# Packing Leucines Among Charges: A Two-Helix Binder on a Carrier Domain

The target is a carrier domain-containing protein from *Actinokineospora*. Carrier domains ferry chemical intermediates between enzymes on a flexible arm attached to a conserved serine.

Target sequence: MSGVPGGARTIEAVTRFVLERFLPDVPADELDPDLDLVAAGVLDSLGVLRLLTWLQDTYDVPAHEVDLVELRSVRAVARLAETPVRAG

The site poses a mixed chemical problem. Leucines 46, 49, 52 and 68, with V66 and V69, offer greasy surface that is best buried against other greasy groups. Among them sit the positive charge of R50, the negative charges of D57, E65 and D67, and the polar groups of S45, T53 and H64. A binder has to cover the first kind of surface without leaving the second kind unanswered.

The starting design is a 72-residue minibinder that meets this site with two helices and the loop between them.

Starting binder sequence: SNPYAAAVTGAKEHIKDPEEQEKIFSLHRRYLEHRISGLEESGDADEELLENYKEGLEMAEDALEELAEARN

Structures and binding outcomes alike are computed here; none was measured in a laboratory. Each mutant is compared with the parent, the best design so far, and replaces it only if its predicted binding is better.

## Facing R50 and its leucine neighbours

The first mutant carried E20->G. In the parent, E20 on helix 2 of the binder formed a salt bridge with the target's R50. With E20->G, predicted binding came out far weaker than for the parent. The model found no dependable placement for G20. Glycine has no side chain to offer R50, so the loss of the paired charge probably accounts for much of the drop.

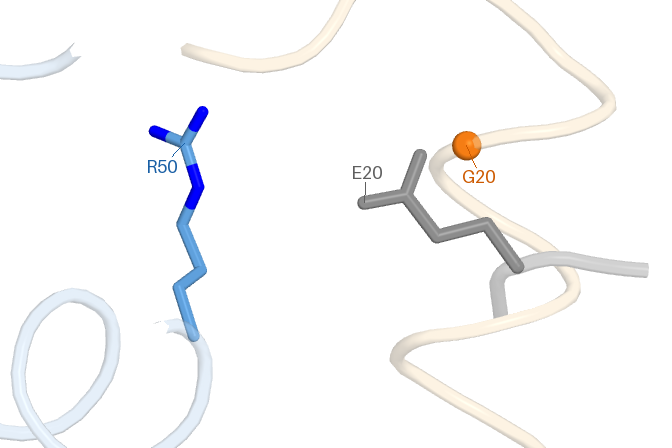
Edit E20->G beside target residue R50, with the old side chain in gray, the new one in orange and the target in blue. Dashes in these pictures mark polar contacts in a single prediction; some don't hold up in repeat predictions, and the text doesn't count them.

The next edit was I24->Y, one helical turn further along helix 2. I24 had packed against the target's L49. In the presence of I24->Y, binding to the target appeared greatly diminished in the prediction, and Y24 had no reliable position. Tyrosine is bulkier than isoleucine and carries a polar hydroxyl, and either feature may have suited this leucine-lined spot poorly.

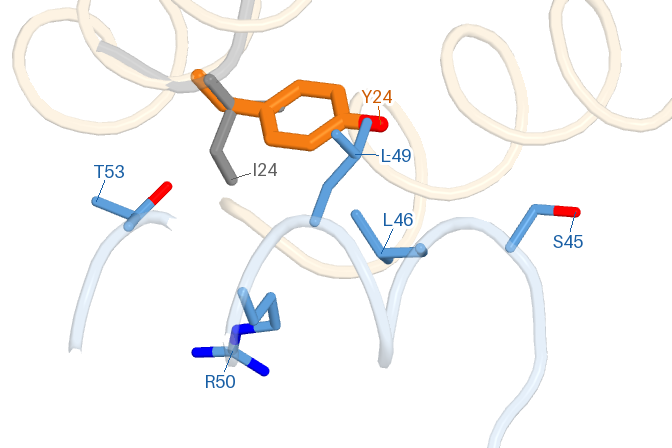
Edit I24->Y, laid onto the earlier design's pose, near target residues S45, L46, L49, R50 and T53.

In the loop between the helices, I15 touched the target's L46 and R50. The edit here was I15->F, one greasy side chain for a larger one. When it was introduced into the parent, predicted binding declined sharply. No trustworthy pose emerged for F15. Since greasy character was kept, the size and shape of the ring are the likelier trouble.

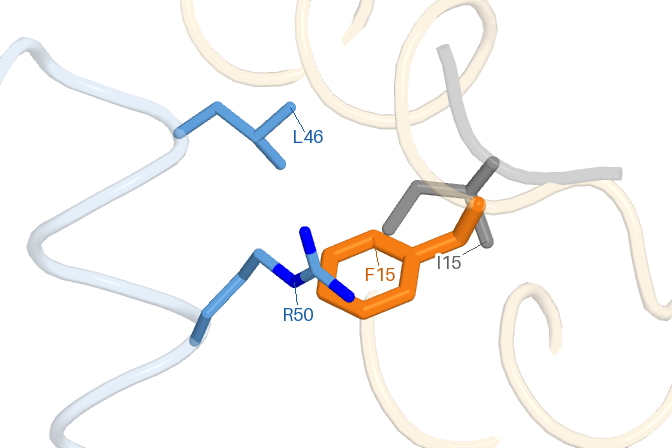
Edit I15->F, laid onto the earlier design's pose, near target residues L46 and R50.

## From the start of helix 1 to the D67 end

P3, near the start of helix 1, made only slight contact with the target's S45. The edit was P3->A. With it, binding came out about equal to the parent's in the prediction, and the parent stayed in place. A3 formed a hydrogen bond to S45 through its backbone. A small side chain replaced another that had been doing little, which fits the small effect.

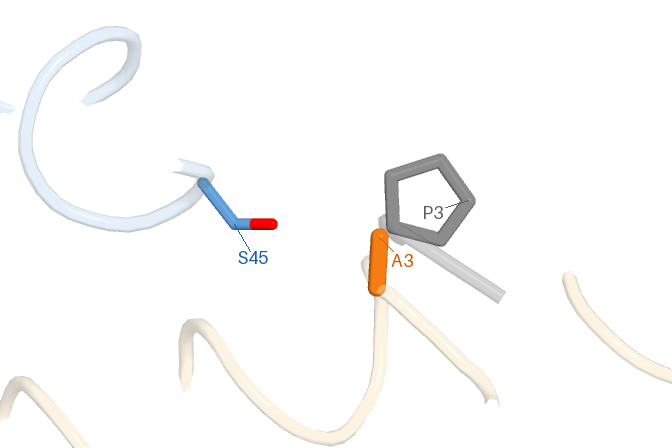
Edit P3->A near target residue S45.

Toward the far end of the binder's helix 2, R35 formed a salt bridge with the target's D67. The edit R35->E reversed its charge. In the presence of R35->E, binding appeared diminished in the prediction, though less drastically than with E20->G. E35 could not be placed with confidence. Two negative charges repel, so an attraction had probably become a repulsion.

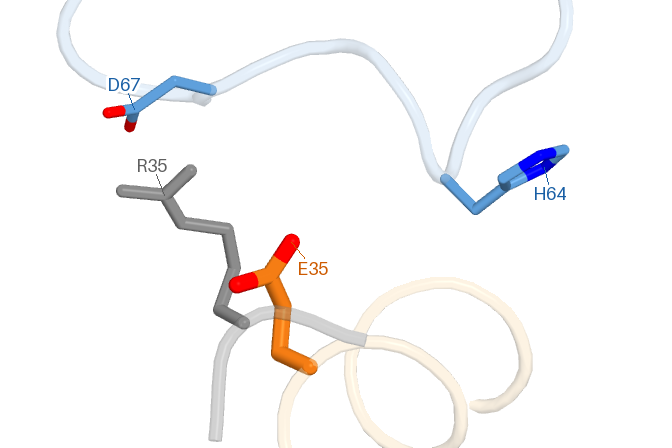
Edit R35->E near target residues H64 and D67.

One position earlier, H34 lay against the target's H64 and E65. The edit was H34->S, which replaced a ring with a much smaller polar group. When H34->S was introduced into the parent, predicted binding fell by a wide margin. S34 showed no settled contact. Serine is probably too short to fill the space the histidine ring had covered.

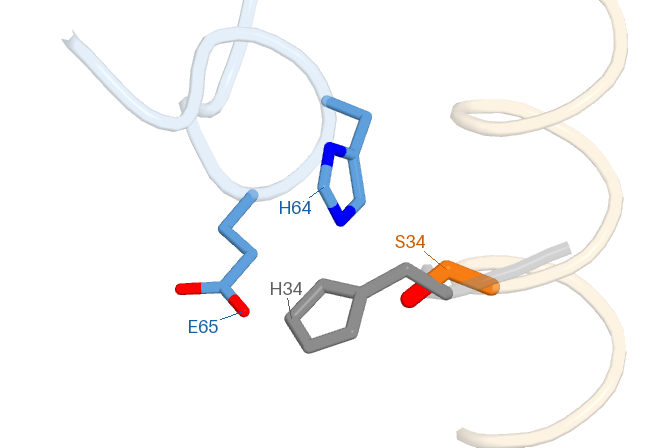
Edit H34->S near target residues H64 and E65.

## Helix 1 beside L46, and the charged positions of helix 2

The next mutant combined two edits, G10->Y and E20->W. G10, on helix 1, only grazed the target's L46, while E20 held its salt bridge with R50. With both edits, binding came out far weaker than for the parent, as predicted. Neither new side chain had a dependable position. Tryptophan cannot replace glutamate's negative charge, a plausible part of the loss, but the pair alone cannot divide the blame.

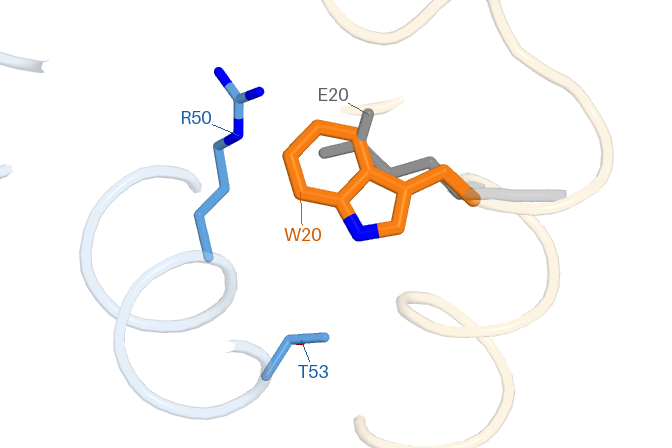
Edit E20->W, from the mutant that also carried G10->Y, laid onto the earlier design's pose near target residues R50 and T53.

G10->Y was then tried by itself, with E20 intact. In its presence, binding to the target appeared diminished in the prediction, but not as severely as with the pair. Y10 again lacked a clear pose. Glycine leaves room where the helix passes L46, and a large ring there may have crowded the interface.

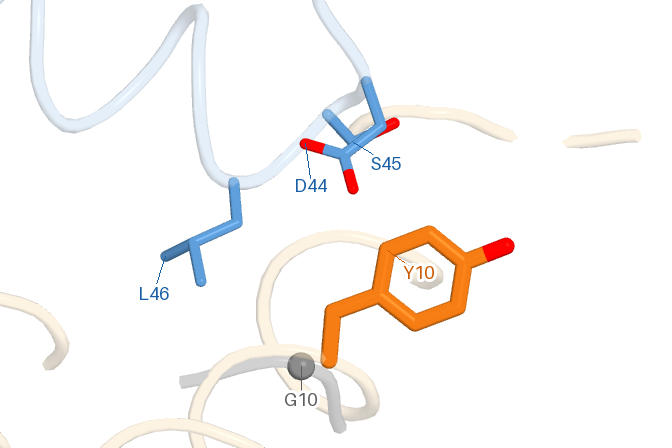
Edit G10->Y near target residues D44, S45 and L46.

Another double mutant joined A11->E to R35->H. A11 made slight contact with the target's L46, and R35 paired with D67. When the two edits were introduced into the parent, binding was predicted to decline steeply. The model could place neither E11 nor H35 reliably. A charged group near a leucine and a weaker partner for D67 are both reasonable suspects, and this mutant cannot separate them.

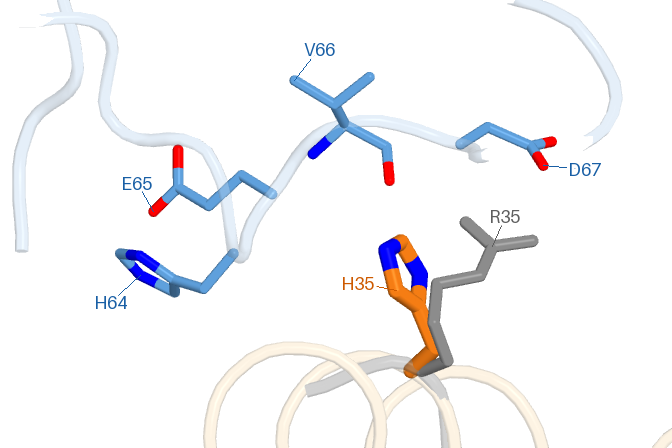
Edit R35->H, from the mutant that also carried A11->E, laid onto the earlier design's pose near target residues H64, E65, V66 and D67.

## Both helices, between the serine and the histidine

Y4, on helix 1, had no lasting contact with the target in the parent. The edit Y4->F removed only its hydroxyl. With Y4->F, binding came out about equal to the parent's in the prediction, so the parent stood. F4 made no steady contact either, and a small change at an unengaged position would be expected to matter little.

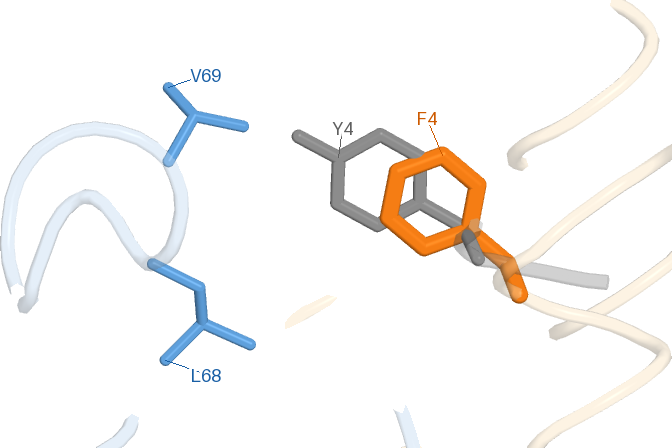
Edit Y4->F near target residues L68 and V69.

Position 24 came up again, this time as I24->F. The parent's isoleucine still packed against the target's L49. In the presence of I24->F, predicted binding appeared greatly diminished, as it had with tyrosine. F24 found no well-defined place. Phenylalanine lacks the hydroxyl, so polarity cannot be the whole explanation; the bulk of an aromatic ring probably matters here.

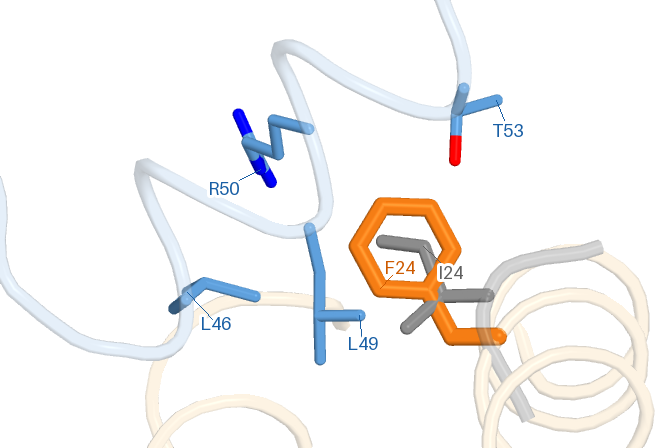
Edit I24->F near target residues L46, L49, R50 and T53.

R30, on helix 2, rested against the target's H64. The edit R30->V exchanged a long, charged side chain for a short, greasy one. When R30->V was introduced into the parent, binding was predicted to decline. V30 had no dependable contact. Valine probably lacks the reach and polarity that arginine brought to H64.

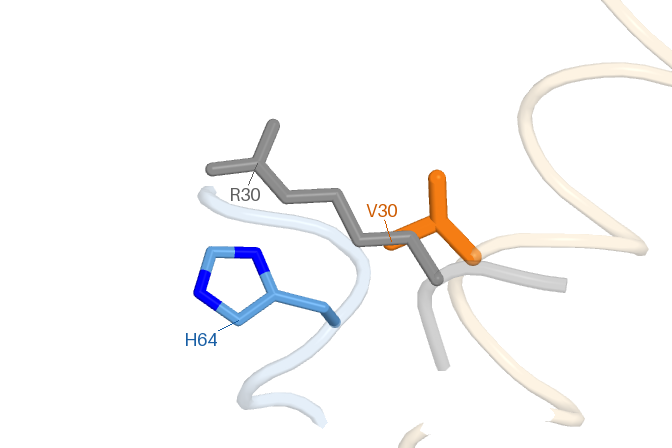
Edit R30->V near target residue H64.

A7, on helix 1, sat close against the target's S45 and L49. The edit was A7->M, a longer greasy side chain. With A7->M, binding came out weaker than for the parent in the prediction, and M7 was not placed reliably. Methionine is greasy enough for L49, so its extra length in a tight contact is the more likely problem.

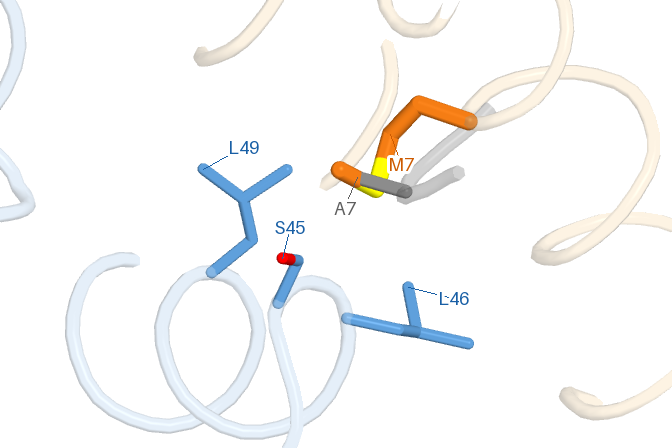
Edit A7->M near target residues S45, L46 and L49.

The same alanine was next exchanged for an aromatic residue, A7->Y. It started from the same contacts with S45 and L49. In the presence of A7->Y, predicted binding appeared far weaker, a larger drop than with methionine. Y7 had no convincing pose. The bulkier of the two replacements fared worse, which suits the idea that space is short here.

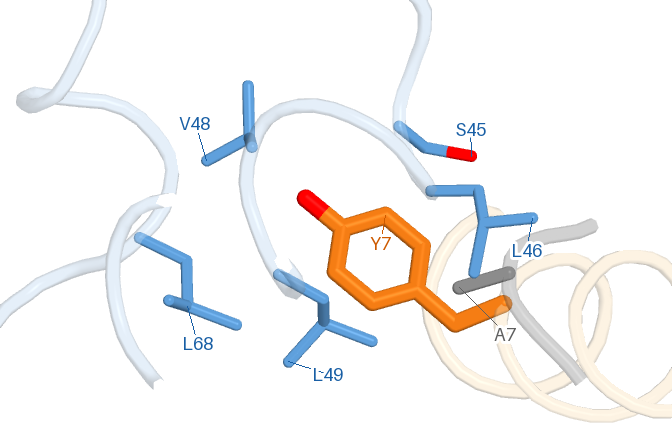
Edit A7->Y near target residues S45, L46, V48, L49 and L68.

## The H64 pocket and the L46 face

This mutant carried L27->I and Y31->D, both on helix 2. L27 reached the target's L52, T53, A63 and H64, while Y31 lay against H64 and L68. When both edits were introduced, binding was predicted to decline. Neither I27 nor D31 settled into a clear position. Aspartate supplies no ring to cover H64 and L68, which may have contributed, but the share due to each edit is unknown.

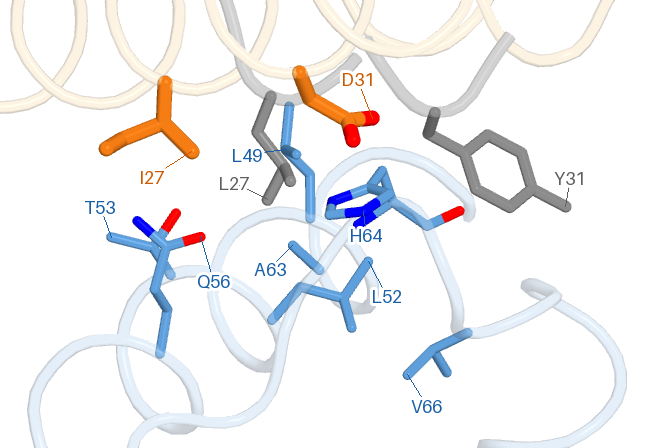
Edits L27->I and Y31->D near target residues L49, L52, T53, Q56, A63, H64 and V66.

Back on helix 1, A11 made its slight contact with L46. The edit A11->L offered that leucine a larger greasy partner. With A11->L, binding came out far weaker than for the parent in the prediction. L11 had no reliable pose. Because the new residue was greasy, a poor match of polarity is an unlikely cause, and its added size a likelier one.

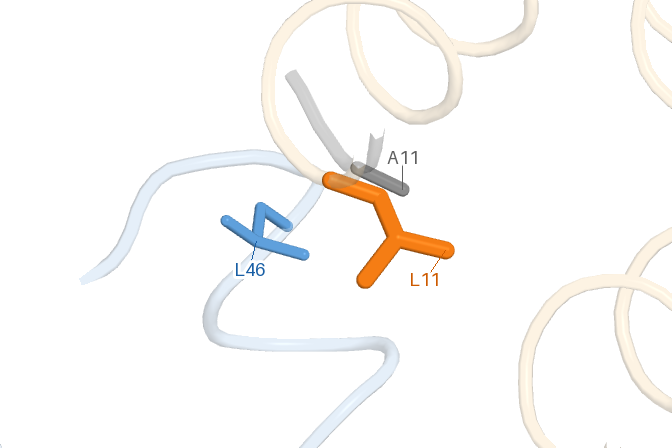
Edit A11->L near target residue L46.

## Along helix 2, from L49 to E65

H28 packed against the target's L49. The edit H28->L replaced its polar ring with a greasy chain. In the presence of H28->L, predicted binding appeared enhanced, and this mutant became the parent. L28 kept the contact with L49. Elsewhere I24 gained a contact with L46 as H14 lost its own. A leucine probably suits a leucine better than a histidine does.

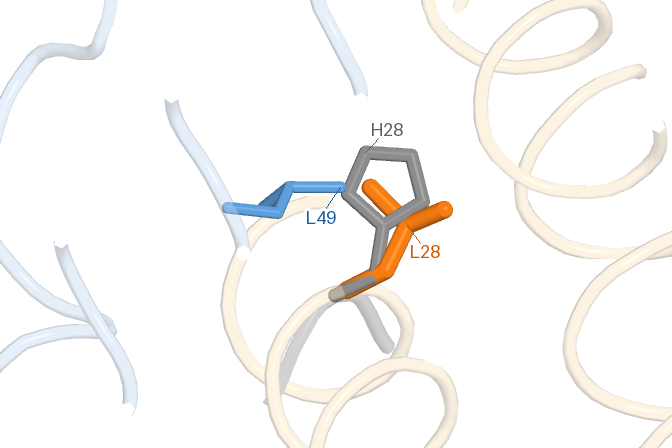
Edit H28->L near target residue L49.

In this new parent, Y31 lay against the target's H64, V66, D67 and L68, and its side chain hydrogen-bonded to the backbone of L68. The edit was Y31->F, which keeps the ring but drops the hydroxyl. When it was introduced, binding was predicted to improve, and the mutant became the parent.

F31 still packed on H64, V66 and D67, without the bond to L68. Nearby on helix 1, P3 gained contact with V69, while Y4 packed on L68 and hydrogen-bonded to D67. Contacts from I24 to L46 and from H34 to E65 were lost. The new helix 1 contacts may have outweighed the missing hydroxyl.

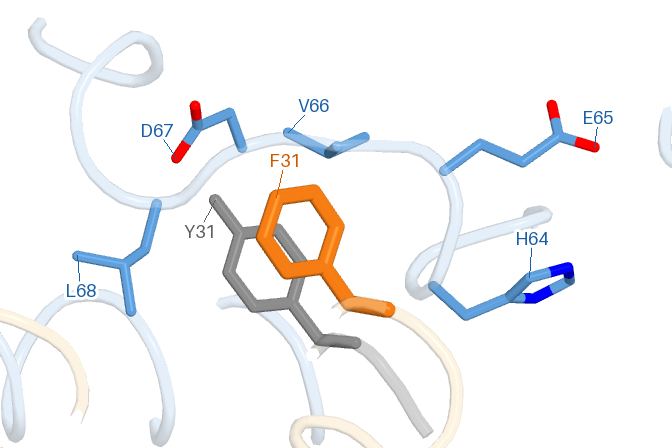
Edit Y31->F near target residues H64, E65, V66, D67 and L68.

Two edits came together next, I24->L and H34->F. In the parent, I24 packed on L49, and H34 no longer held a steady contact with the target. With both edits, binding came out stronger than for the parent in the prediction, and this mutant took its place.

L24 reached L49, R50 and T53, and F34 packed on E65. L27 added a contact with L49 and F31 one with E65, while A7 let go of L49. The broader contact from both new side chains offers a likely reason, though their separate contributions were not tested.

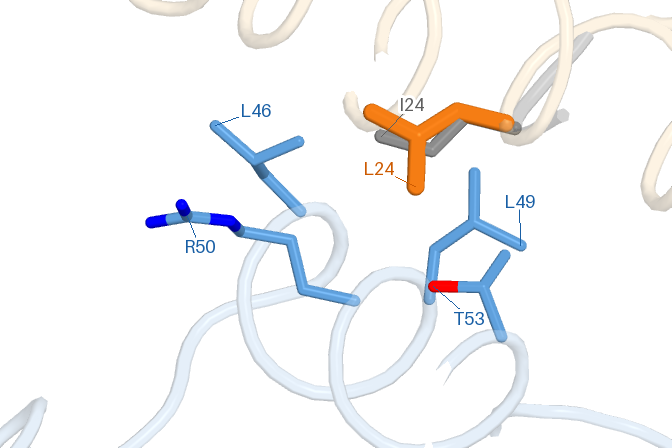
Edit I24->L, from the mutant that also carried H34->F, near target residues L46, L49, R50 and T53.

## The assembled interface

The best design overall was this double mutant, which carries H28->L, Y31->F, I24->L and H34->F. It was predicted to bind far better than the starting design.

Final binder sequence: SNPYAAAVTGAKEHIKDPEEQEKLFSLLRRFLEFRISGLEESGDADEELLENYKEGLEMAEDALEELAEARN

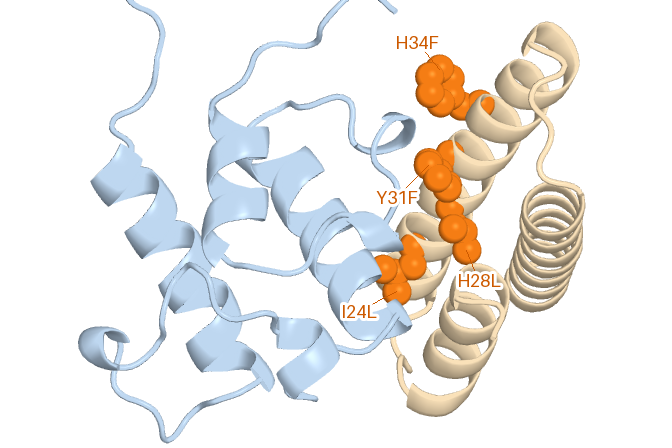
The whole final complex, with the target in pale blue, the binder in pale orange and the side chains that differ from the start shown as orange spheres.

## What this target wants from a binder

The predictions favor a greasy strip along helix 2, set against the target's L49, L52, T53 and H64. Positions 24, 27 and 28 carry it in the final design, all as leucine. At 24 the kind of greasy side chain matters: tyrosine and phenylalanine were both predicted to be very costly, while leucine appeared in an improved mutant, though alongside H34->F. At 28, leucine was favored over histidine on its own. Position 27 was altered only together with 31, so its own importance remains an inference from its many contacts.

Around H64 and E65, rings seem to serve well. Phenylalanine was favored over tyrosine at 31, and aspartate there appeared only in a weaker double mutant. At 34, serine was strongly disfavored, while phenylalanine came with a gain it shared with I24->L.

Charges should answer charges. The predictions favor a negative residue at 20 facing R50 and a positive one at 35 facing D67. Reversing the charge at 35 was unfavorable by itself. Arginine at 30, beside H64, was favored over valine. In the final model K23 also pairs with D57, but that position was never varied.

Helix 1 wants small residues where it runs close to the target. Larger side chains at 7, 10 and 11 were all predicted to weaken binding, even greasy ones. In the loop, isoleucine at 15 was preferred to phenylalanine. Positions 3 and 4 tolerated modest edits early on, but they gained contacts with V69, D67 and L68 later, so that tolerance may not hold in the final design.

The main things to avoid, then, are bulk on the close face of helix 1, aromatic rings at 24, and the loss of a charge that has a partner across the interface.